# Mutating a minibinder against a Rosaceae ADP-ribosyl cyclase

Our target is an ADP-ribosyl cyclase/cyclic ADP-ribose hydrolase from the Rosaceae, possibly just one domain of it: MAVAASSSSGHYYDVFINFRGEDTRKIFVGHLYRALEQKAIHTFIDSEELRKGNDLSKLLKAIDDSRLLIVVFSENYASSTWCLKEIVKILECMDAQNQIVVPVFYQVDPSGIRKLKGSYAEAFAKHEDDSNANKEEVHGWKTTLTRATNLSGWDSRDYN

Our starting binder has 67 residues: RKFGNYDAEKLSELVERQKEEAAGSDLKVKLSQVGENVFMISFPRDEEDPSLLVDFIEKLVKFSRAN

Structure prediction before any mutation:
């Protein structure tokens, strides 16, 4: 039976996964992606080649056109400027379109991310020292991470 | 809105059922609803199995497609 995925549908996804591949791709995110696709859940998973091709607009469009937005925080997540640019868009889409957002704390403490400690502190020190960096954008990344980990006003002392 | 026209009460009911399933499992995954449409999930260092997350995502996608 011939069916074109064709003439009437947009390029929508069920799931967009925002993640740092070096931390997560081979074990956690790779397994997640395969399991979702086996369930016929149309999943966008970014690639280094897409990022190198300067296709930020395609990435932002995919976020805009995804039902669910998954953010996988990992130890070195904040070292990826692409991840940081994407999470800014994710929260904008959440606010504008009420999409479902699922922050996943993969082997990281949310309070450490909210307070920008450890590897996150180191990543932002580098971003702030980068002579090519837009300082307002870097500040916005910090604000966005704090917001993403504290959406309900949650305090890590209450987490116990 | 393309995707955000769902019944918040029904979404909350789905999440509560998923929390009960997670609490009954041997997996060390924690799930919290932190906003109407925002759900935090935490994996500790000795937990690599995404199966609860996969199941939760599948339920959320089906919910979104139906609404």
């Amino acid at each position: 039976m011939a069916v074109a995925a064709s003439s009437s549908s947009g390029h929508y996804y069920d799931v967009f996964i925002n993640f740092r591949g070096e931390d997560t791709r081979k074990i956690f995110v790779g397994h997640l992606y395969r399991a979702l696709e086996q369930k016929a859940i149309h999943t966008f998973i970014d690639s280094e080649e897409l990022r190198k091709g300067n296709d930020l607009s395609k990435l932002l469009k995919a976020i805009d056109d995804s039902r669910l937005l998954i953010v996988v925080f990992s130890e070195n997540y904040a070292s990826s400027t692409w991840c940081l640019k994407e999470i800014v868009k994710i929260l904008e889409c959440m606010d504008a379109q009420n999409q479902i957002v699922v922050p996943v704390f993969y082997q990281v403490d949310p309070s450490g991310i909210r307070k920008l400690k450890g590897s996150y502190a180191e990543a932002f020190a580098k971003h702030e020292d980068d002579s090519n960096a837009n300082k307002e954008e870097v500040h916005g990344w910090k604000t966005t991470l704090t917001r993403a980990t504290n959406l309900s006003g949650w305090d890590s002392r209450d987490y116990n | 809105r393309k995707f955000g026209n769902y019944d918040a009460e029904k979404l909350s009911e789905l999440v509560e059922r998923q929390k009960e399933e997670a609490a009954g499992s041997d997996l060390k995954v924690k799930l919290s609803q932190v906003g109407e449409n925002v759900f935090m999930i935490s994996f500790p260092r000795d937990e690599e199995d995404p199966s609860l997350l996969v199941d939760f995502i599948e339920k959320l996608v089906k919910f979104s497609r139906a609404n």

Let's look at the site. The binder's second strand pairs with the target strand running from V101 to F105. Its second helix lies across target F28, L32, L36 and L68, with K39 and R67 at the rim, and its N-terminal loop reaches target D64, D65 and N98.

Every structure here is modelled, and every verdict on binding is a prediction drawn from those models, never a measurement. We compare each candidate with the template, meaning the best design so far.

## L11Q

The L11Q variant is predicted to bind the target worse. L11, in the binder's first helix, rests on target I100, while glutamine finds no stable partner. A polar amide is probably a poor cover for that hydrophobic side chain.

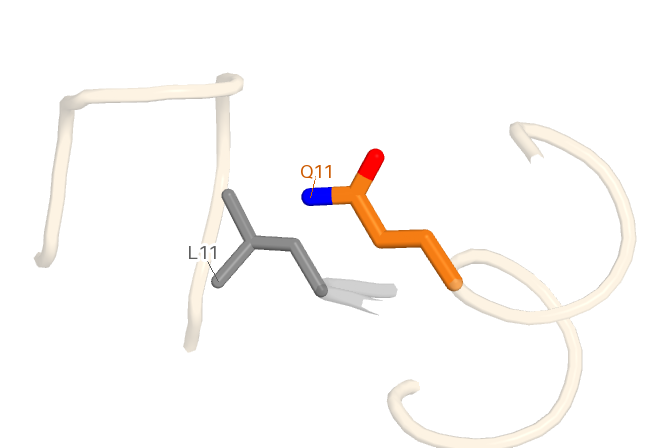
L11Q, with the old side chain gray and the new one orange; target residues are blue in these close-ups, though none is near enough to appear here. In every panel, a dashed line is a polar contact in that particular model; only those that persist from model to model count as bonds in the text.

## M40D + E47Q

The sequence containing M40D + E47Q is expected to bind more loosely. On the second strand, M40 lies against target F105 and W154. Aspartate touches P103 and F105 but loses the tryptophan, while loop position 47 only grazes the target either way. I suspect the charge among nonpolar rings, but the two mutations arrive together.

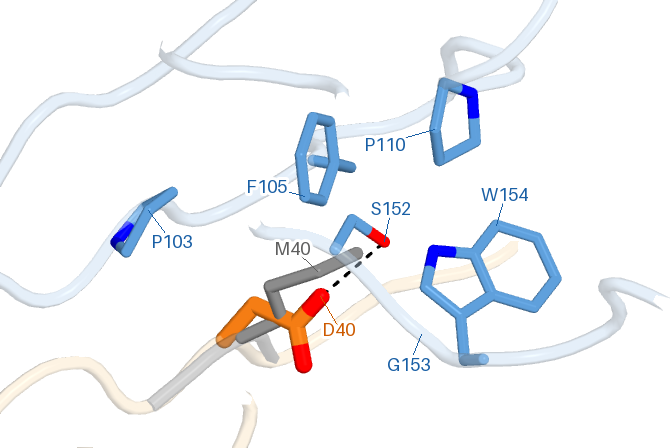
M40D with target P103, F105 and W154.

## F39E + V61H

Carrying F39E + V61H, the binder is predicted to attach far less firmly. F39 covers target I100 and makes backbone hydrogen bonds with V101, and glutamate keeps neither contact. On the second helix, histidine at 61 trades target L68 for I41. Both mutations put polar groups on hydrophobic surface, so either could be responsible.

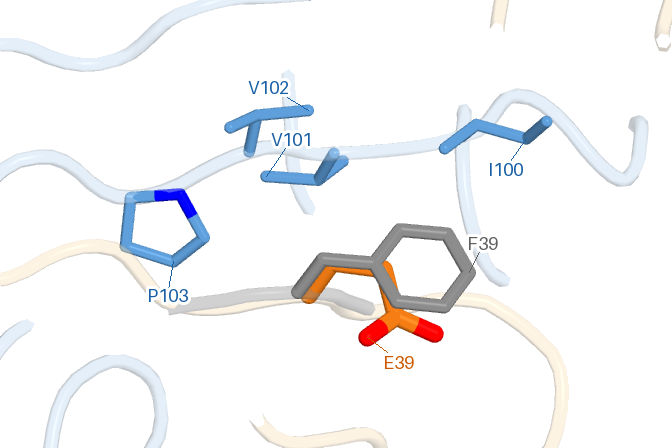
F39E beside target I100, V101, V102 and P103.

## V34W + P50W

The V34W + P50W variant binds worse in the prediction. On the first strand, V34 hardly reaches the target, whereas tryptophan lies against its R147 and L151. The loop tryptophan at 50 keeps target F28 and adds H31. Yet binder Y6 and N37 lose hydrogen bonds to target N98, so the extra bulk may disturb the fit elsewhere.

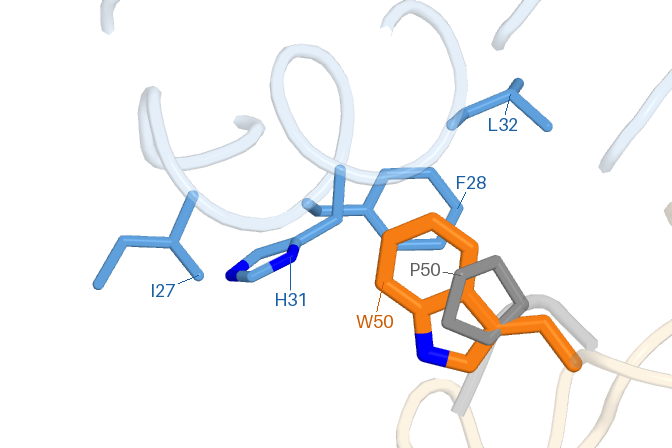
P50W with target I27, F28, H31 and L32.

## F43M + L53R

With F43M + L53R, predicted binding is about as tight as before. F43, on the second strand, contacts target F28, V104 and Y106 and pairs with F105 and Q107; methionine pairs with P103 instead. Helix residue 53 keeps target F28 but gives up L32 and V104. The binder shifts, and new contacts from its first strand to target L151 and G153 may compensate.

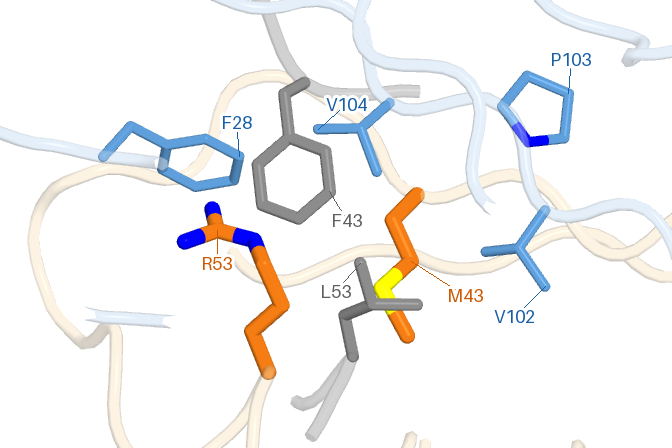
F43M + L53R with target F28, V102, P103 and V104.

## V34F + R45K

Carrying V34F + R45K, the binder is expected to attach less firmly. Phenylalanine gains contact with target L151, but at the end of the second strand, lysine loses the backbone hydrogen bond that R45 makes to target Q107. Bonds to target N98 go too. Again an aromatic at 34 accompanies a decline, though it never appears alone.

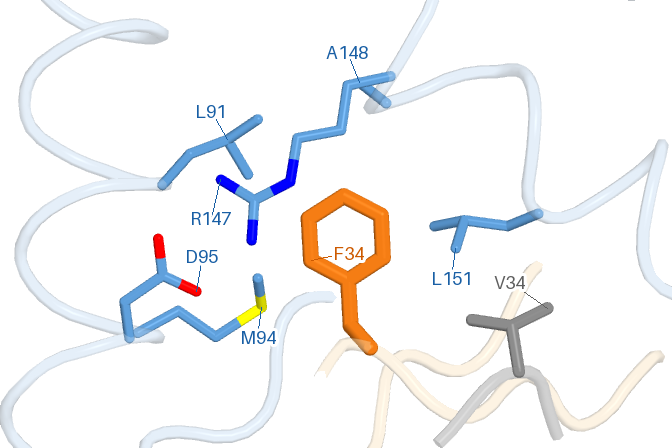
V34F near target M94, R147 and L151.

## K2Q + S64P

The K2Q + S64P variant is predicted to bind worse. Neutral glutamine loses K2's salt bridges to target D64 and D65, although binder R1 picks up D65. Proline removes S64's hydrogen bonds to target R67 and may also distort the end of the second helix. We cannot apportion the cost.

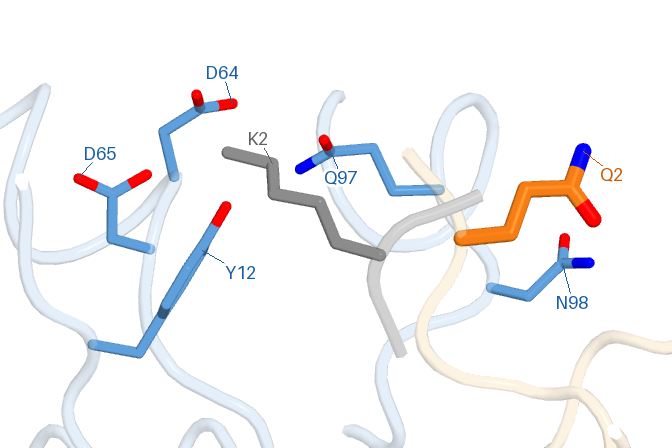
K2Q with target Y12, D64, D65, Q97 and N98.

## L11Y + F39L

The sequence containing L11Y + F39L binds more loosely in the model. Tyrosine preserves the contact with target I100, but leucine at 39 loses both I100 and the backbone pairing with V101. Since glutamate loses them too, hydrophobicity alone may not be enough here, though tyrosine could share the blame.

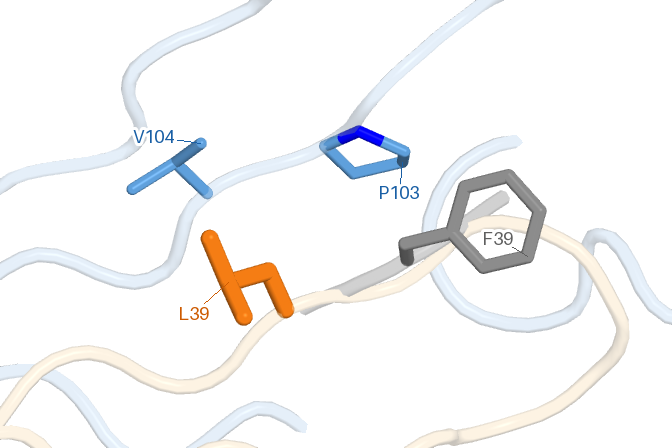
F39L near target P103 and V104.

## L53Q + V54N

Carrying L53Q + V54N, the binder is predicted to attach far less firmly. These helix neighbors cover target F28, L32, V104, A35 and K39. The two amides keep only F28 and a glancing touch on H31, and the binder moves. Arginine at 53 is tolerated alongside F43M, so the trouble may be position 54, or losing both hydrophobic side chains at once.

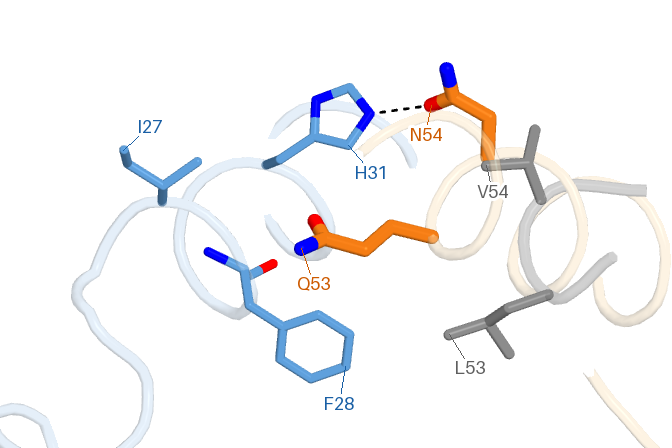
L53Q + V54N with target I27, F28 and H31.

## E58D

The E58D variant is predicted to bind about as well. On the second helix, either acid forms a salt bridge with target K39 and touches I41. A flexible lysine can presumably accommodate a partner one carbon shorter.

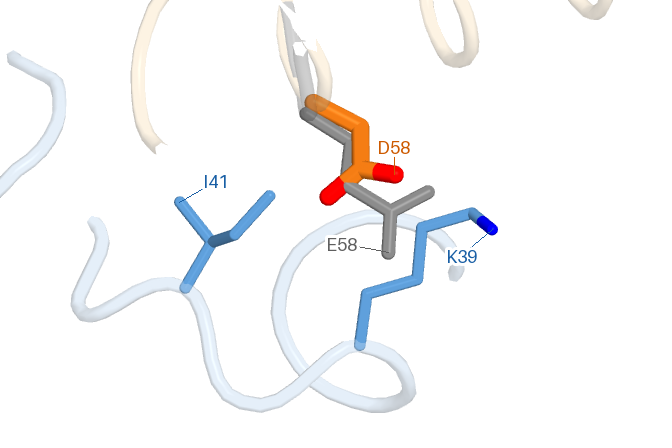
E58D with target K39 and I41.

## E47H

For the sequence containing E47H, computed tightness is essentially unchanged. Glutamate brushes target Q107, and histidine brushes Y106 and Q107, so this loop position seems to ask little. Notice that binder Y6 loses its hydrogen bonds to target N98 here without evident cost. We should be wary of blaming them elsewhere.

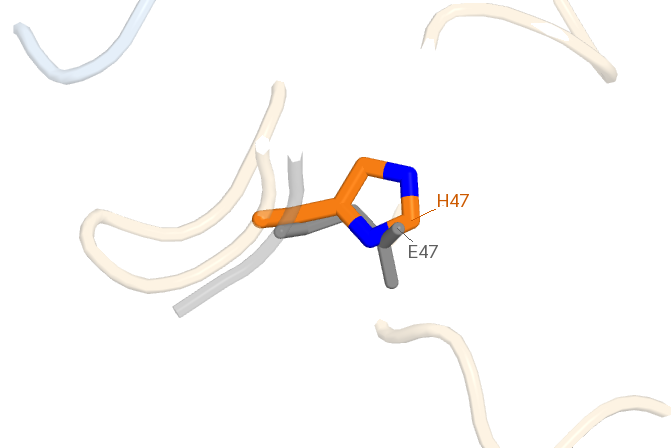
E47H, with no target residue close enough to draw.

## F3V

Carrying F3V, the binder is expected to attach less firmly. In the N-terminal loop, F3 lies across target D65, S66, R67 and Q99, while valine only skims Q97 and N98. Binder K2 also loses its salt bridges. It is tempting to conclude that the ring is needed, but one substitution cannot establish that.

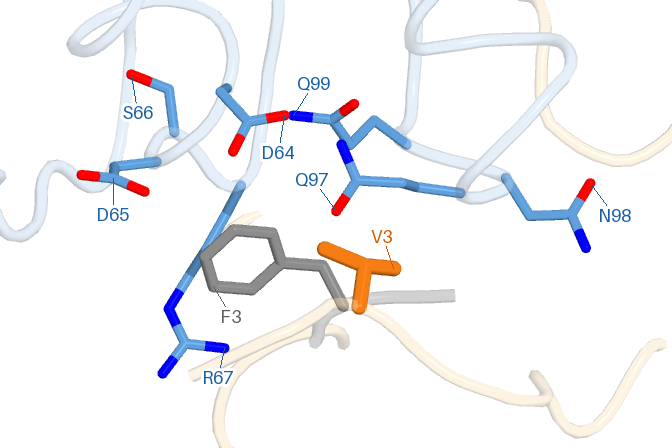
F3V with target D65, S66, R67, Q97, N98 and Q99.

## F3N

The F3N variant binds about as well in the prediction. Asparagine makes no lasting target contact, and K2's salt bridges vanish again, although binder Y6 gains target Q99 and binder E47 gains a backbone bond to Q107. So the ring appears dispensable, and the contacts do not clearly explain why valine fares worse.

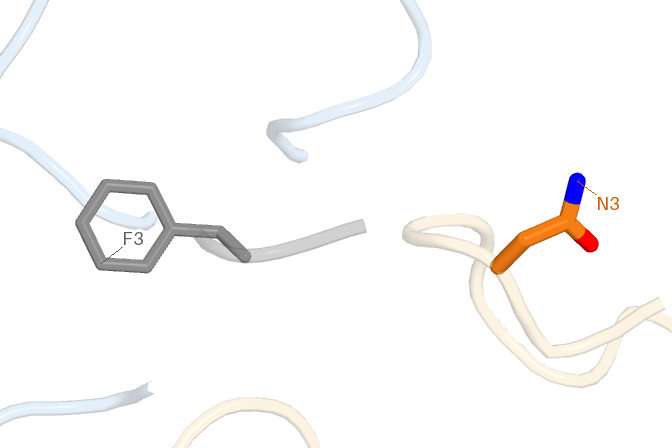
F3N, with no target residue close enough to draw.

## K30W

The sequence containing K30W is predicted to bind more loosely. K30, on the first strand, has no stable target contact. Tryptophan hydrogen-bonds to the backbone of target G153 and lies against W154 and D158. Meanwhile binder Y6 and N37 lose bonds around target N98 and Q99. The cause is unclear, but added contact is evidently no guarantee.

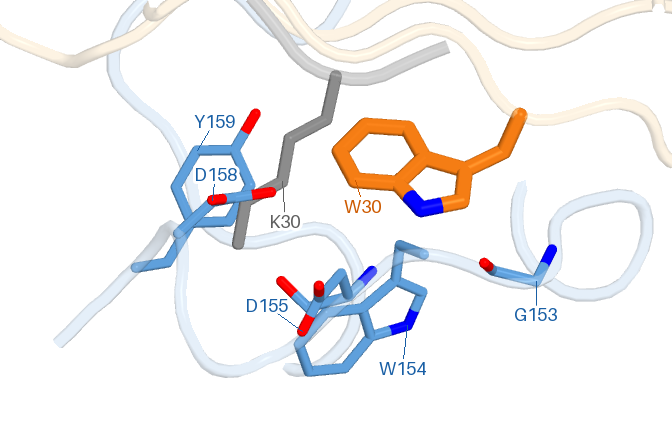
K30W with target G153, W154, D158 and Y159.

## V38S + R45T

Carrying V38S + R45T, the binder is predicted to attach more firmly, and this candidate becomes our template. Both mutations lie on the second strand. V38 rests on target P103 and L151, whereas serine touches M94 and hydrogen-bonds to the backbone of M94 and Q97. R45 offers one backbone bond to target Q107; threonine pairs with both F105 and Q107 and meets F28 and Y106.

That is the job binder F43 does in the starting design, so this end of the strand seems to have slid by two residues. Threonine favors strands, and serine's hydroxyl suits exposed backbone, but we cannot credit either alone.

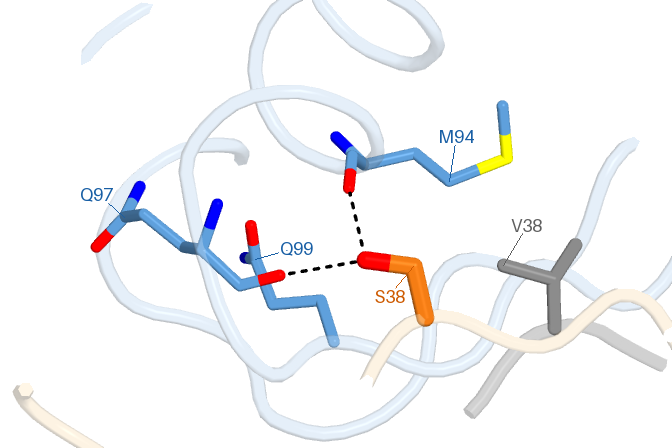
V38S with target M94, Q97 and Q99.

## L31F

The L31F variant is predicted to bind about as well as the new template. Neither side chain at this first-strand position holds a contact with the target, which probably explains the indifference.

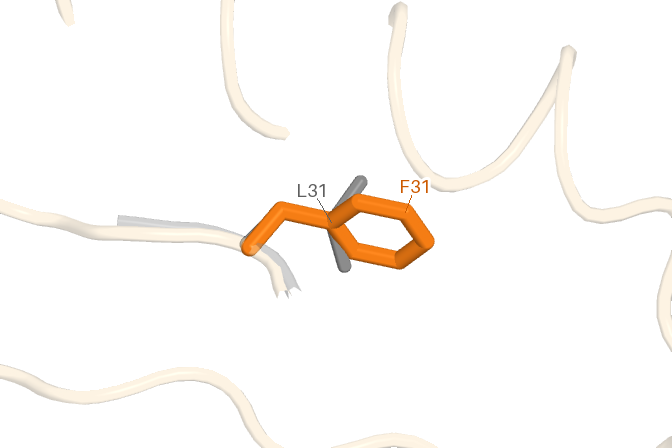
L31F, with no target residue close enough to draw.

## P44A

The sequence containing P44A is expected to bind more tightly, so the mutation joins V38S + R45T in the template. Proline touches target W154 and Y159, and alanine keeps only W154. However, binder S42 now reaches W154 too, and binder D46 meets target Q107, while a few contacts elsewhere lapse. Proline restricts the backbone and lacks an amide hydrogen, so removing it plausibly lets the second strand settle against the target.

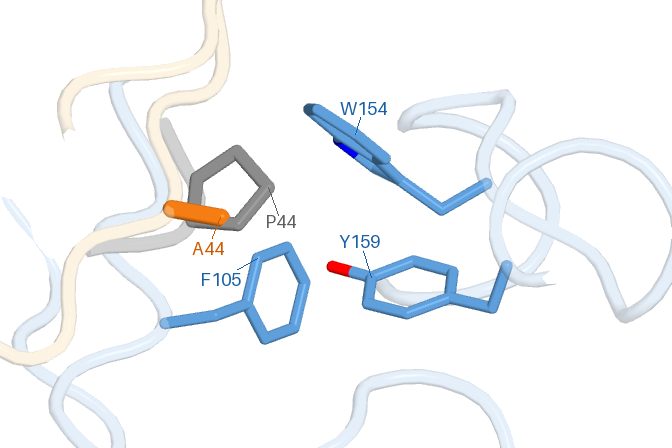
P44A with target F105, W154 and Y159.

## K28R + V34I

Carrying K28R + V34I, the binder is predicted to attach with about equal firmness, so the template stands. On the first strand, arginine keeps lysine's contact with target W154 and adds a hydrogen bond to Y159. Isoleucine covers target M94 and L151, as valine now does. Both swaps preserve the chemistry, and the added bond brings no evident gain.

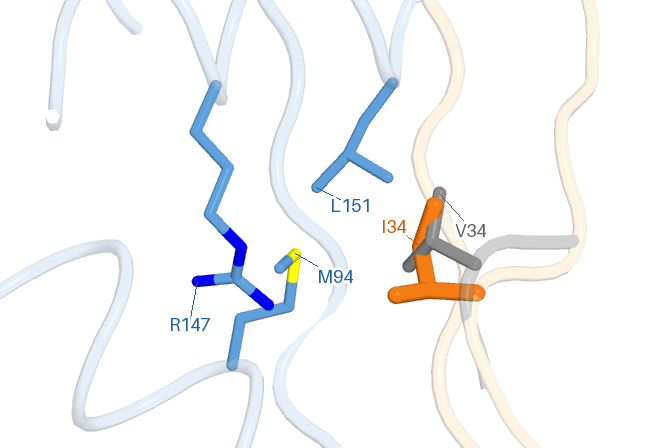
V34I with target M94, R147 and L151.

## What this target wants from a binder

Our best design carries V38S + P44A + R45T: RKFGNYDAEKLSELVERQKEEAAGSDLKVKLSQVGENSFMISFATDEEDPSLLVDFIEKLVKFSRAN

It is predicted to bind far better than the starting design, and its interface is modelled with confidence.

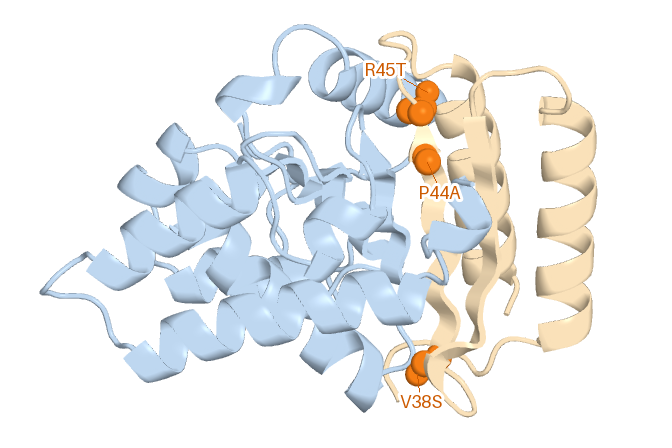
The final complex, with the target pale blue, the binder pale orange and the mutated side chains as orange spheres.

The predictions favor, first, a strand that pairs along target V101, P103, F105 and Q107. Binder F39, I41, F43 and T45 supply those backbone bonds, while M40 fills the nonpolar surface around target P103 and L151. Serine at 38 and threonine at 45 are favored as a pair, and alanine is preferred to proline at 44.

Second, they favor a hydrophobic helix face, with binder L53, V54, I57, L60 and V61 over target F28, L32, L36 and L68, and a nonpolar residue at binder position 11, which starts out against target I100. At the rim, either acid at 58 suits target K39, while binder S64 and R65 meet target R67 and D14. Binder positions 31 and 47 tolerate the swaps tried.

They disfavor glutamine at 11, valine at 3, tryptophan at 30, and polar amides at both 53 and 54. With less certainty, because these come in pairs, they also argue against replacing F39, an acid at 40, histidine at 61, proline at 64 and aromatics at 34. On this target, the models seem to reward a well-seated strand beside a hydrophobic helix more than extra bulk at the edges.